# Reshaping a minibinder against a Lysinibacillus sigma-24 subunit

The surface this binder covers is mostly helical, with aromatic and aliphatic side chains lying among acidic and polar ones. It belongs to our target, an ECF subfamily RNA polymerase sigma-24 subunit from Lysinibacillus. All structures and effects on binding here are computed, and none has been tested experimentally.

Target sequence: MNIEEIFYLHNHTIFKYLYYLLNDEKLAEDYTQETFVRYLNHHQTIKEGADLAWLRCTARNLAYDHYRRKRIIQFVPFLQQHEEQVSPSPHQWLMQREDAKILYLAIRKLKITYRDVIILRKIEGLSIEETSNTLGWNEGKVKNTLKRALVALKKQLGGEMDEE

Starting binder, 89 residues: MTEEEKKRRARMLIKQIERTLEKAERARGEYREALALIIYLYLGALFRLSPEDFDEIVRENLGLTRSERRELRRNVRRVRRKFGIPSRR

This is the structural model for those sequences.
């Protein structure tokens, strides 16, 4: 498959994956671009049929690198305050239903690995095996992490209810 | 694909093109060349979604003239060779 076809088929998928994972539209756009720039440099070494998996892995690594840097910056509260100008608005063309908006806002409160497994399994609809291959986790870890992630998600959704 | 979905995807592509153009203004060397190719790929995807309206969409939303698009296409041929990407037929 030529690069134009790969790009046409997968650019939206990669952007959507990053958008849910990062909760930042501008950053998702920037990392989608960076993912495909890296693809231009490596496409000849990618195994036949592995383009989407490679693109997802590359995009995920960019997102995880961002969060590693952010944790270091969060150790310095002043810098954190200046970075917190991003409004937590759902992306309107991705979120057409009120329950989808509520779900998106709850997912963004989870740690990145929980977001990742929920996105791949429940939003993207990947199988346990496909998710295992994408994340580099064995299937047991996928199942167990998803279970814990869904518990955490349920708490975020139930947290809108009064404890009293 | 429904007409509503096509419009949503087109709006996303337009935003991605705008962001990539902004980056390319500040980029130099091989990175700028890679971004130029990425812009060309985004424009190709937009054309596939809306071939009859493509020129109007690009002019109204991105401000790219026909002349600027021709220049981009010429540069892309050189850049494709640099990245080992076969020419289109």
């Amino acid at each position: 498959m030529n690069i134009e076809e790969i790009f046409y088929l997968h650019n939206h998928t990669i952007f959507k994956y990053l958008y849910y994972l990062l909760n930042d539209e501008k950053l998702a756009e920037d990392y989608t671009q960076e993912t495909f720039v890296r693809y231009l440099n490596h496409h000849q070494t990618i195994k036949e049929g592995a383009d989407l998996a490679w693109l997802r892995c590359t995009a995920r690594n960019l997102a995880y690198d961002h969060y590693r840097r952010k944790r270091i910056i969060q150790f310095v509260p002043f810098l954190q305050q200046h970075e917190e100008q991003v409004s937590p608005s759902p992306h309107q063309w991705l979120m057409q239903r009120e329950d989808a908006k509520i779900l998106y806002l709850a997912i963004r409160k989870l740690k990145i690995t929980y977001r990742d497994v929920i996105i791949l399994r429940k939003i993207e609809g990947l199988s346990i095996e496909e998710t295992s291959n994408t994340l580099g986790w064995n299937e047991g870890k996928v199942k167990n992490t998803l279970k814990r992630a869904l518990v955490a998600l349920k708490k975020q959704l139930g947290g809108e209810m009064d404890e009293e | 694909m429904t007409e509503e979905e096509k419009k949503r995807r087109a709006r996303m592509l337009i935003k991605q093109i705008e962001r990539t153009l902004e980056k390319a203004e500040r980029a130099r060397g091989e990175y700028r060349e890679a971004l130029a190719l990425i812009i060309y790929l985004y424009l190709g995807a937009l054309f596939r979604l809306s071939p009859e309206d493509f020129d109007e969409i690009v002019r109204e939303n991105l401000g790219l003239t026909r002349s600027e698009r021709r220049e981009l296409r010429r540069n892309v041929r050189r850049v494709r060779r640099k990245f080992g990407i076969p020419s289109r037929r």

The binder's first helix runs past the target's H12, F15 and W93 and on to E25, E29 and D30. Its second helix lies across the target's I3, F7, Y8, F36, V37 and L40, while its fourth helix and tail reach E4, H43 and Q44. Every swap is in the binder, and each variant is built on and compared with the best design so far.

## 1. R9->N/I38->L/F83->Y

From what the model says, R9->N/I38->L/F83->Y likely diminishes binding severely. In the starting binder, R9 rests against the target's H12, I38 sits among its F7, F36 and L40, and F83 covers its L40 and N41. The variant cannot be placed reliably, so there are no new contacts to read. Shortening one side chain, moving a branch and adding a hydroxyl could each disturb the fit, and we cannot say which matters.

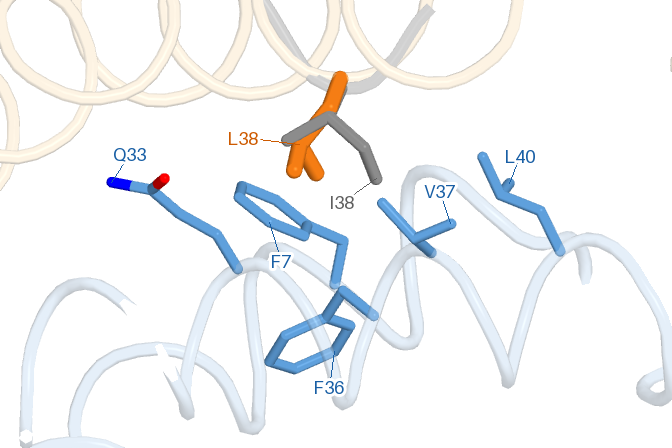
Binder swap I38->L near target F7, Q33, F36, V37 and L40, with the old side chain gray, the new one orange and the target's residues blue. Only one of the repeated predictions is pictured each time, with dashes for its possible hydrogen bonds; the text goes by what most predictions agree on, which may be fewer bonds.

## 2. L41->S

L41->S is predicted to weaken binding to the target drastically. The leucine, on the binder's second helix, lies against the target's I3, E4 and F7, and with serine the model finds no convincing arrangement of the complex. Since this is a lone swap, the likely lesson is that a small polar group cannot replace the nonpolar bulk here.

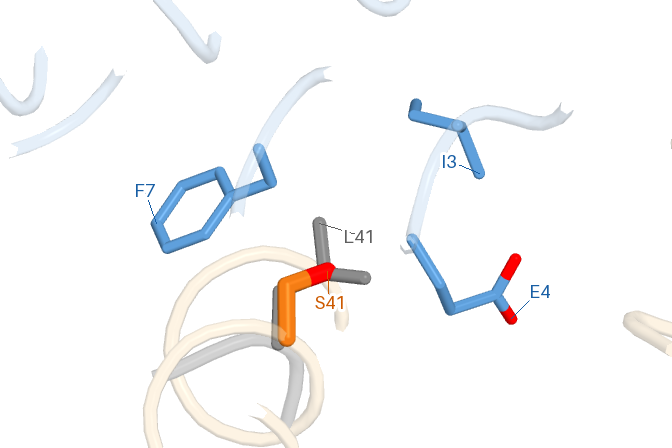
L41->S, laid onto the earlier design's pose, beside target I3, E4 and F7.

## 3. R9->Q/Y31->E/L41->T

The R9->Q/Y31->E/L41->T change is expected to hurt binding badly, and it gives no dependable pose. The binder gives up the arginine that meets the target's H12, the ring against its V37 and, again, the leucine against its F7. A glutamate at 31 might also be repelled by the target's nearby E34, though the effects cannot be separated.

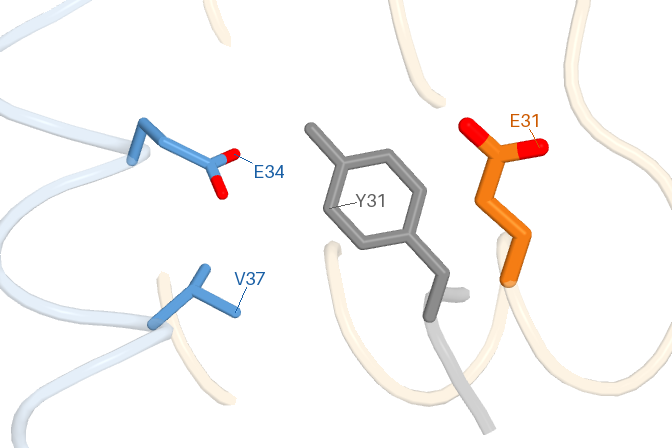
Y31->E, laid onto the earlier design's pose, near target E34 and V37.

## 4. K23->H

As a result of K23->H, predicted affinity toward the target is gained. The lysine, on the binder's first helix, forms a salt bridge with the target's D30. Histidine gives up that charge pair but lies against both D30 and Q33. Elsewhere, the binder's Y31 picks up hydrogen bonds to the target's Q33 and E34, and its A45 meets the target's Y8. A compact polar ring seems to seat this region better than a long, flexible cation does, and the variant becomes the best design so far.

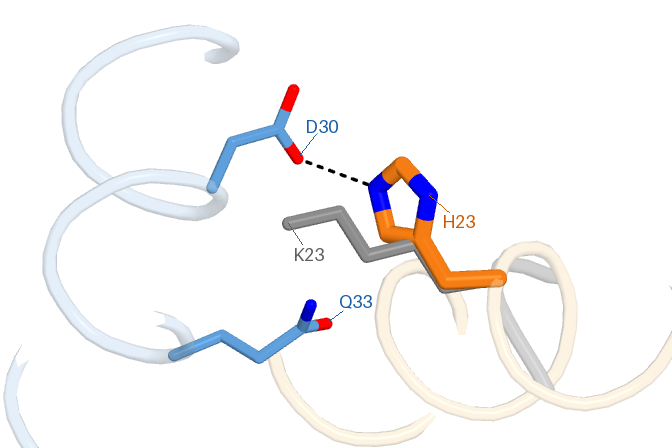
K23->H beside target D30 and Q33.

## 5. K15->N/Q16->Y

With K15->N/Q16->Y, the modelled hold of the binder on the target loosens greatly, and the binder has no trustworthy placement. Its K15 had paired with the target's E25, while Q16 only brushed the target's N11, F15, E29 and T32. Losing the charge pair or forcing a rigid ring into that space could be responsible. Neither swap is kept.

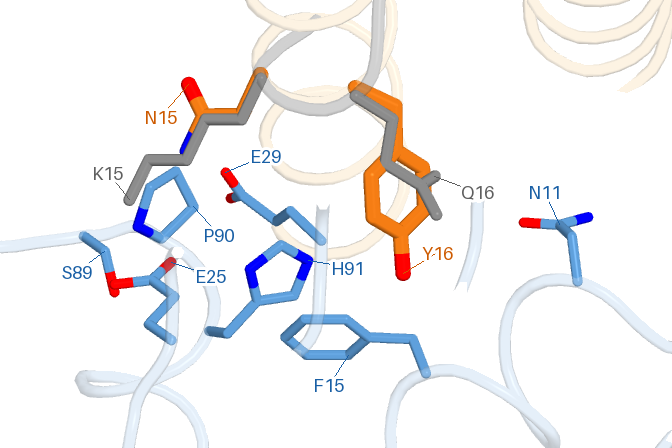
Q16->Y and K15->N with target N11, F15, E25, E29, S89, P90 and H91.

## 6. R8->F

From what the model says, R8->F likely has no effect on binding. The arginine, early in the binder's first helix, leans on the target's W93 and hydrogen-bonds to its backbone. Phenylalanine cannot make that bond, but it touches the target's H12, W93 and L94. The added nonpolar contact may just offset the lost bond, and R8 stays.

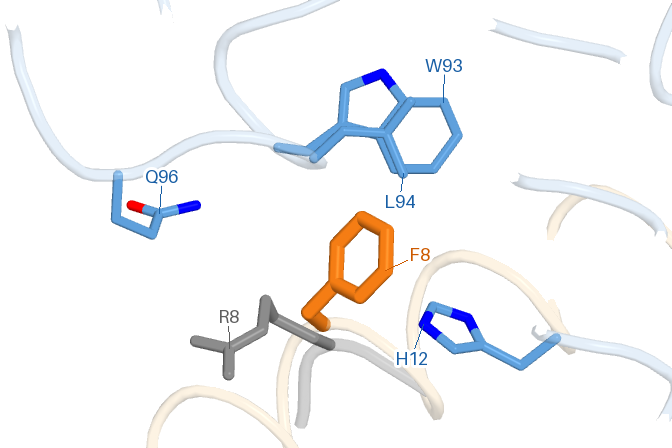
R8->F among target H12, W93, L94 and Q96.

## 7. K15->Y/R19->M

K15->Y/R19->M weakens predicted binding to the target. The binder's K15 loses its salt bridge to the target's E25, and the tyrosine settles against the target's F15 and P90. Methionine at 19 still touches the target's K26 and E29, but cannot reproduce the arginine's salt bridges to E29 and D30. The binder's Q16 gains a hydrogen bond to E29, while its Y31 loses one to Q33. Removing two cations from an acidic patch apparently costs more than is recovered, even with the repulsion between R19 and K26 gone. The pair is dropped.

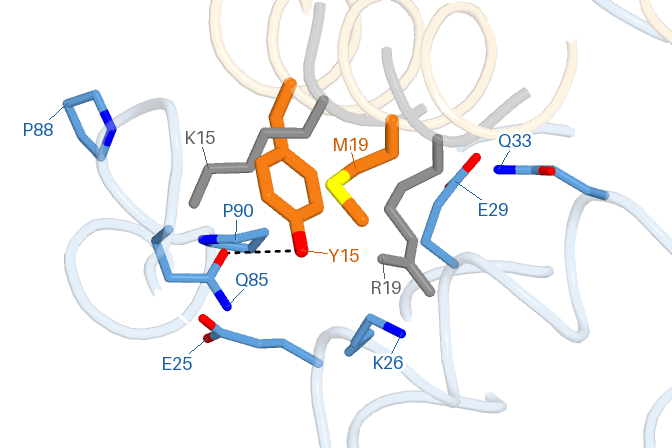
R19->M and K15->Y with target E25, K26, E29, Q33, Q85, P88 and P90.

## 8. M12->Y/L41->D

The M12->Y/L41->D change is predicted to hurt binding heavily, leaving the binder without a credible pose. Its M12 had fitted among the target's H12, F15 and W93, where a stiffer tyrosine may not be accommodated. Aspartate at 41 replaces the leucine with a negative charge beside the target's E4 and F7. That could be enough by itself, so we learn little about position 12.

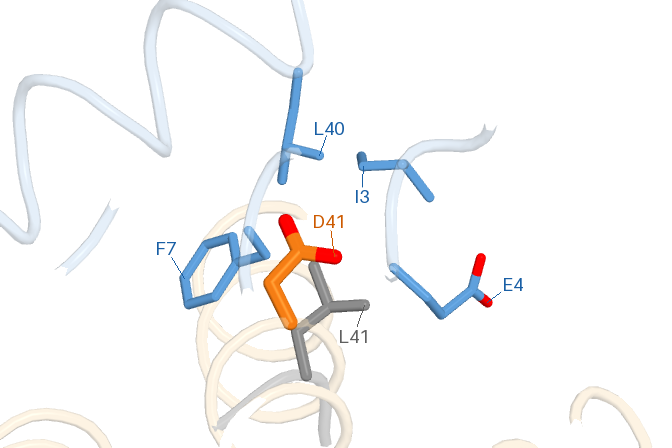
L41->D, laid onto the earlier design's pose, near target I3, E4, F7 and L40.

## 9. L37->F/F47->H

As a result of L37->F/F47->H, the binder is expected to gain affinity toward the target. Both swaps lie on its second helix. Leucine at 37 touches the target's L40, and the larger phenylalanine spans both L40 and I3. Position 47 has no consistent target contact before or after. The binder's I38 now also meets the target's V37, and its Y40 hydrogen-bonds to the target's E4, although the contacts of binder Y31 with Q33 and binder L49 with Y8 are absent.

Fuller coverage of the hydrophobic patch is the natural explanation, but an indirect contribution from H47 cannot be excluded. Both swaps are carried forward.

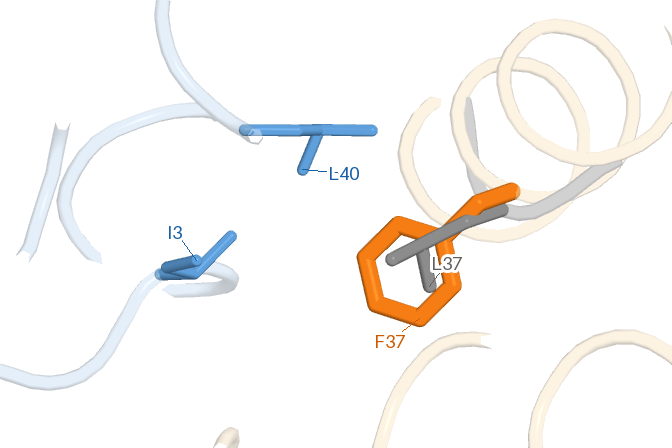
L37->F beside target I3 and L40.

## 10. H23->Y/R80->N/R88->L

With H23->Y/R80->N/R88->L, the binder's computed hold on the target loosens sharply. Tyrosine at 23 keeps a hydrogen bond to the target's D30 but no longer touches Q33. Asparagine at 80, on the fourth helix, loses the arginine's salt bridge to the target's E4, while leucine at 88 still lies against E4. The binder's Y40 also lets go of E4, and its F83 loses a backbone hydrogen bond to the target's H43. A salt bridge gained between binder R19 and target E29 evidently does not compensate. The losses around E4 are a plausible cause, but no single swap can be blamed.

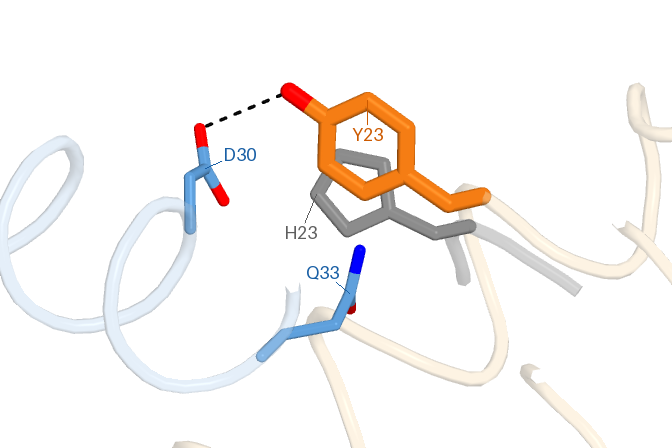
H23->Y beside target D30 and Q33.

## 11. R8->E/Y31->W/L41->N

From what the model says, R8->E/Y31->W/L41->N likely diminishes binding by a wide margin, and the complex has no well-defined geometry. The swaps reverse a charge next to the target's W93 and Q96, remove the hydroxyl that bonds to its E34, and put an amide against its F7. The last echoes the serine result, though the other two may contribute.

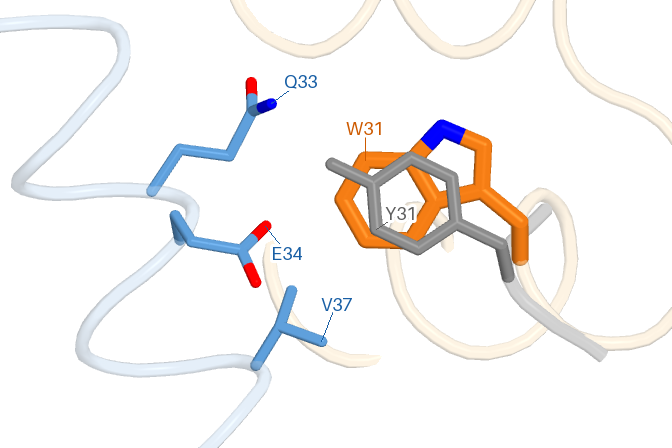
Y31->W, laid onto the earlier design's pose, near target Q33, E34 and V37.

## 12. R88->S

R88->S leaves predicted binding to the target essentially unchanged. The arginine, in the binder's tail, lies against the target's E4 without a salt bridge, and serine only grazes N2 and E4. This contact seems dispensable, which makes the loss of R88 a less likely cause of variant 10's result. With nothing gained, the arginine is retained.

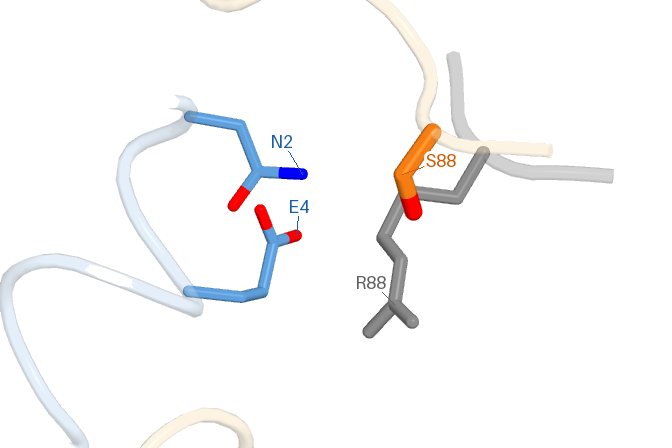
R88->S near target N2 and E4.

## 13. Q16->M/Y31->R/G44->Y

The Q16->M/Y31->R/G44->Y change helps binding in the model. Where the binder's Q16 made only glancing contacts, methionine lies against the target's E29 and T32. Arginine at 31 exchanges the tyrosine's hydrogen bond to the target's E34 for a salt bridge, giving up contact with V37. Tyrosine at 44 extends from a position that had no side chain to cover the target's E4 and E5, hydrogen-bonding to E5. The binder's K15 and R19 also gain salt bridges to E29.

Each swap has a plausible benefit, in filling space or complementing an acid, so the credit stays shared. All three enter the best design so far.

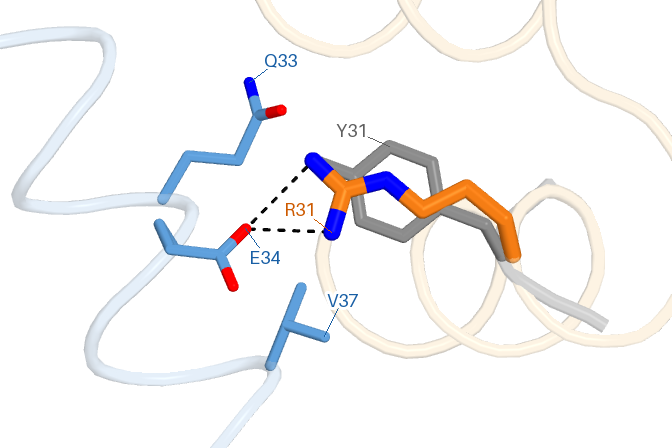
Y31->R near target Q33, E34 and V37.

## 14. L41->T

As a result of L41->T, predicted affinity toward the target is lost. Threonine still touches the target's F7 but no longer reaches E4, and the binder's K15 loses its close packing against the target's E29. The drop is milder than with serine, perhaps because threonine offers a methyl group or because the surrounding interface has changed. Leucine remains the better fit and stays.

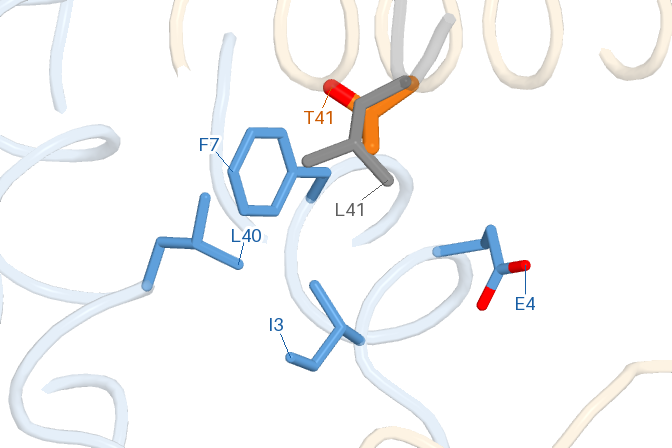
L41->T with target I3, E4, F7 and L40.

## 15. R11->W/R19->H/H23->N

With R11->W/R19->H/H23->N, the modelled hold of the binder on the target is about unchanged. The binder's R11 hardly reaches the target's W93, whereas tryptophan covers S89, P90 and W93. Histidine at 19 replaces the salt bridges to the target's E29 and D30 with hydrogen bonds and avoids K26. Asparagine at 23 hydrogen-bonds to both D30 and Q33. Meanwhile the binder's K15 loses its salt bridge to E25 and picks up contact with P90, and its R8 loses the bond to W93's backbone. Gains and losses appear to cancel, and these swaps are not adopted.

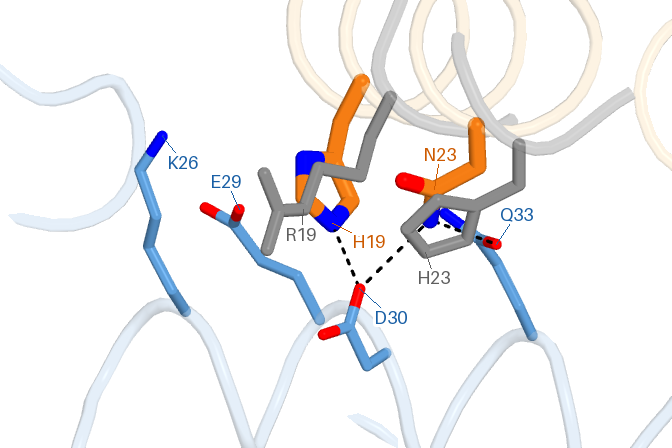
R19->H and H23->N with target K26, E29, D30 and Q33.

## 16. R9->Q/L35->P/A45->L

From what the model says, R9->Q/L35->P/A45->L likely diminishes binding steeply, with no reliable pose to inspect. The binder's R9 had met the target's H12, L35 its Q33, and A45 its F7 and Y8. Proline probably disrupts the second helix, and leucine may be too large for the space alanine occupies, but these remain inferences.

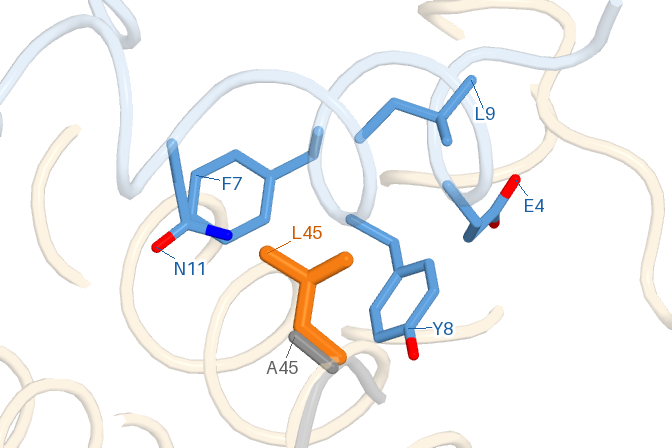
A45->L, laid onto the earlier design's pose, with target E4, F7, Y8, L9 and N11.

## What this target wants from a binder

The best design overall is variant 13, carrying Q16->M/K23->H/Y31->R/L37->F/G44->Y/F47->H. It is predicted to bind far better than the start, with a confidently modelled interface.

Final binder: MTEEEKKRRARMLIKMIERTLEHAERARGERREALAFIIYLYLYALHRLSPEDFDEIVRENLGLTRSERRELRRNVRRVRRKFGIPSRR

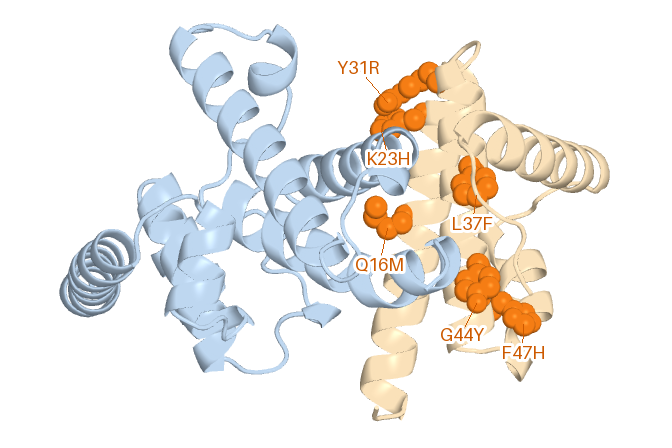
The whole final complex, with the target pale blue, the binder pale orange and the side chains that differ from the start as orange spheres.

The predictions favor nonpolar side chains over the target's I3, F7, F36, V37 and L40, supplied by the binder's F37, I38, L41 and F83. The clearest evidence is for leucine at 41, where serine and threonine each lower predicted binding on their own.

Around that patch, they favor cations and hydrogen-bonding groups facing the target's acids. The binder's K15 and R19 serve E25, E29 and D30, its R31 serves E34, and its Y40, Y44, R48 and R80 serve E4 and E5. Flexible M16 fills the space by the target's E29 and T32. At binder position 23, a compact polar side chain reaching both D30 and Q33 appears to suit better than lysine. Binder positions 8 and 88 tolerate phenylalanine and serine respectively.

The predictions argue most directly against small polar residues at 41. On weaker evidence from combined swaps, they also discourage replacing both K15 and R19 with hydrophobic residues, removing R9 or R80, crowding position 45 and putting proline in the second helix.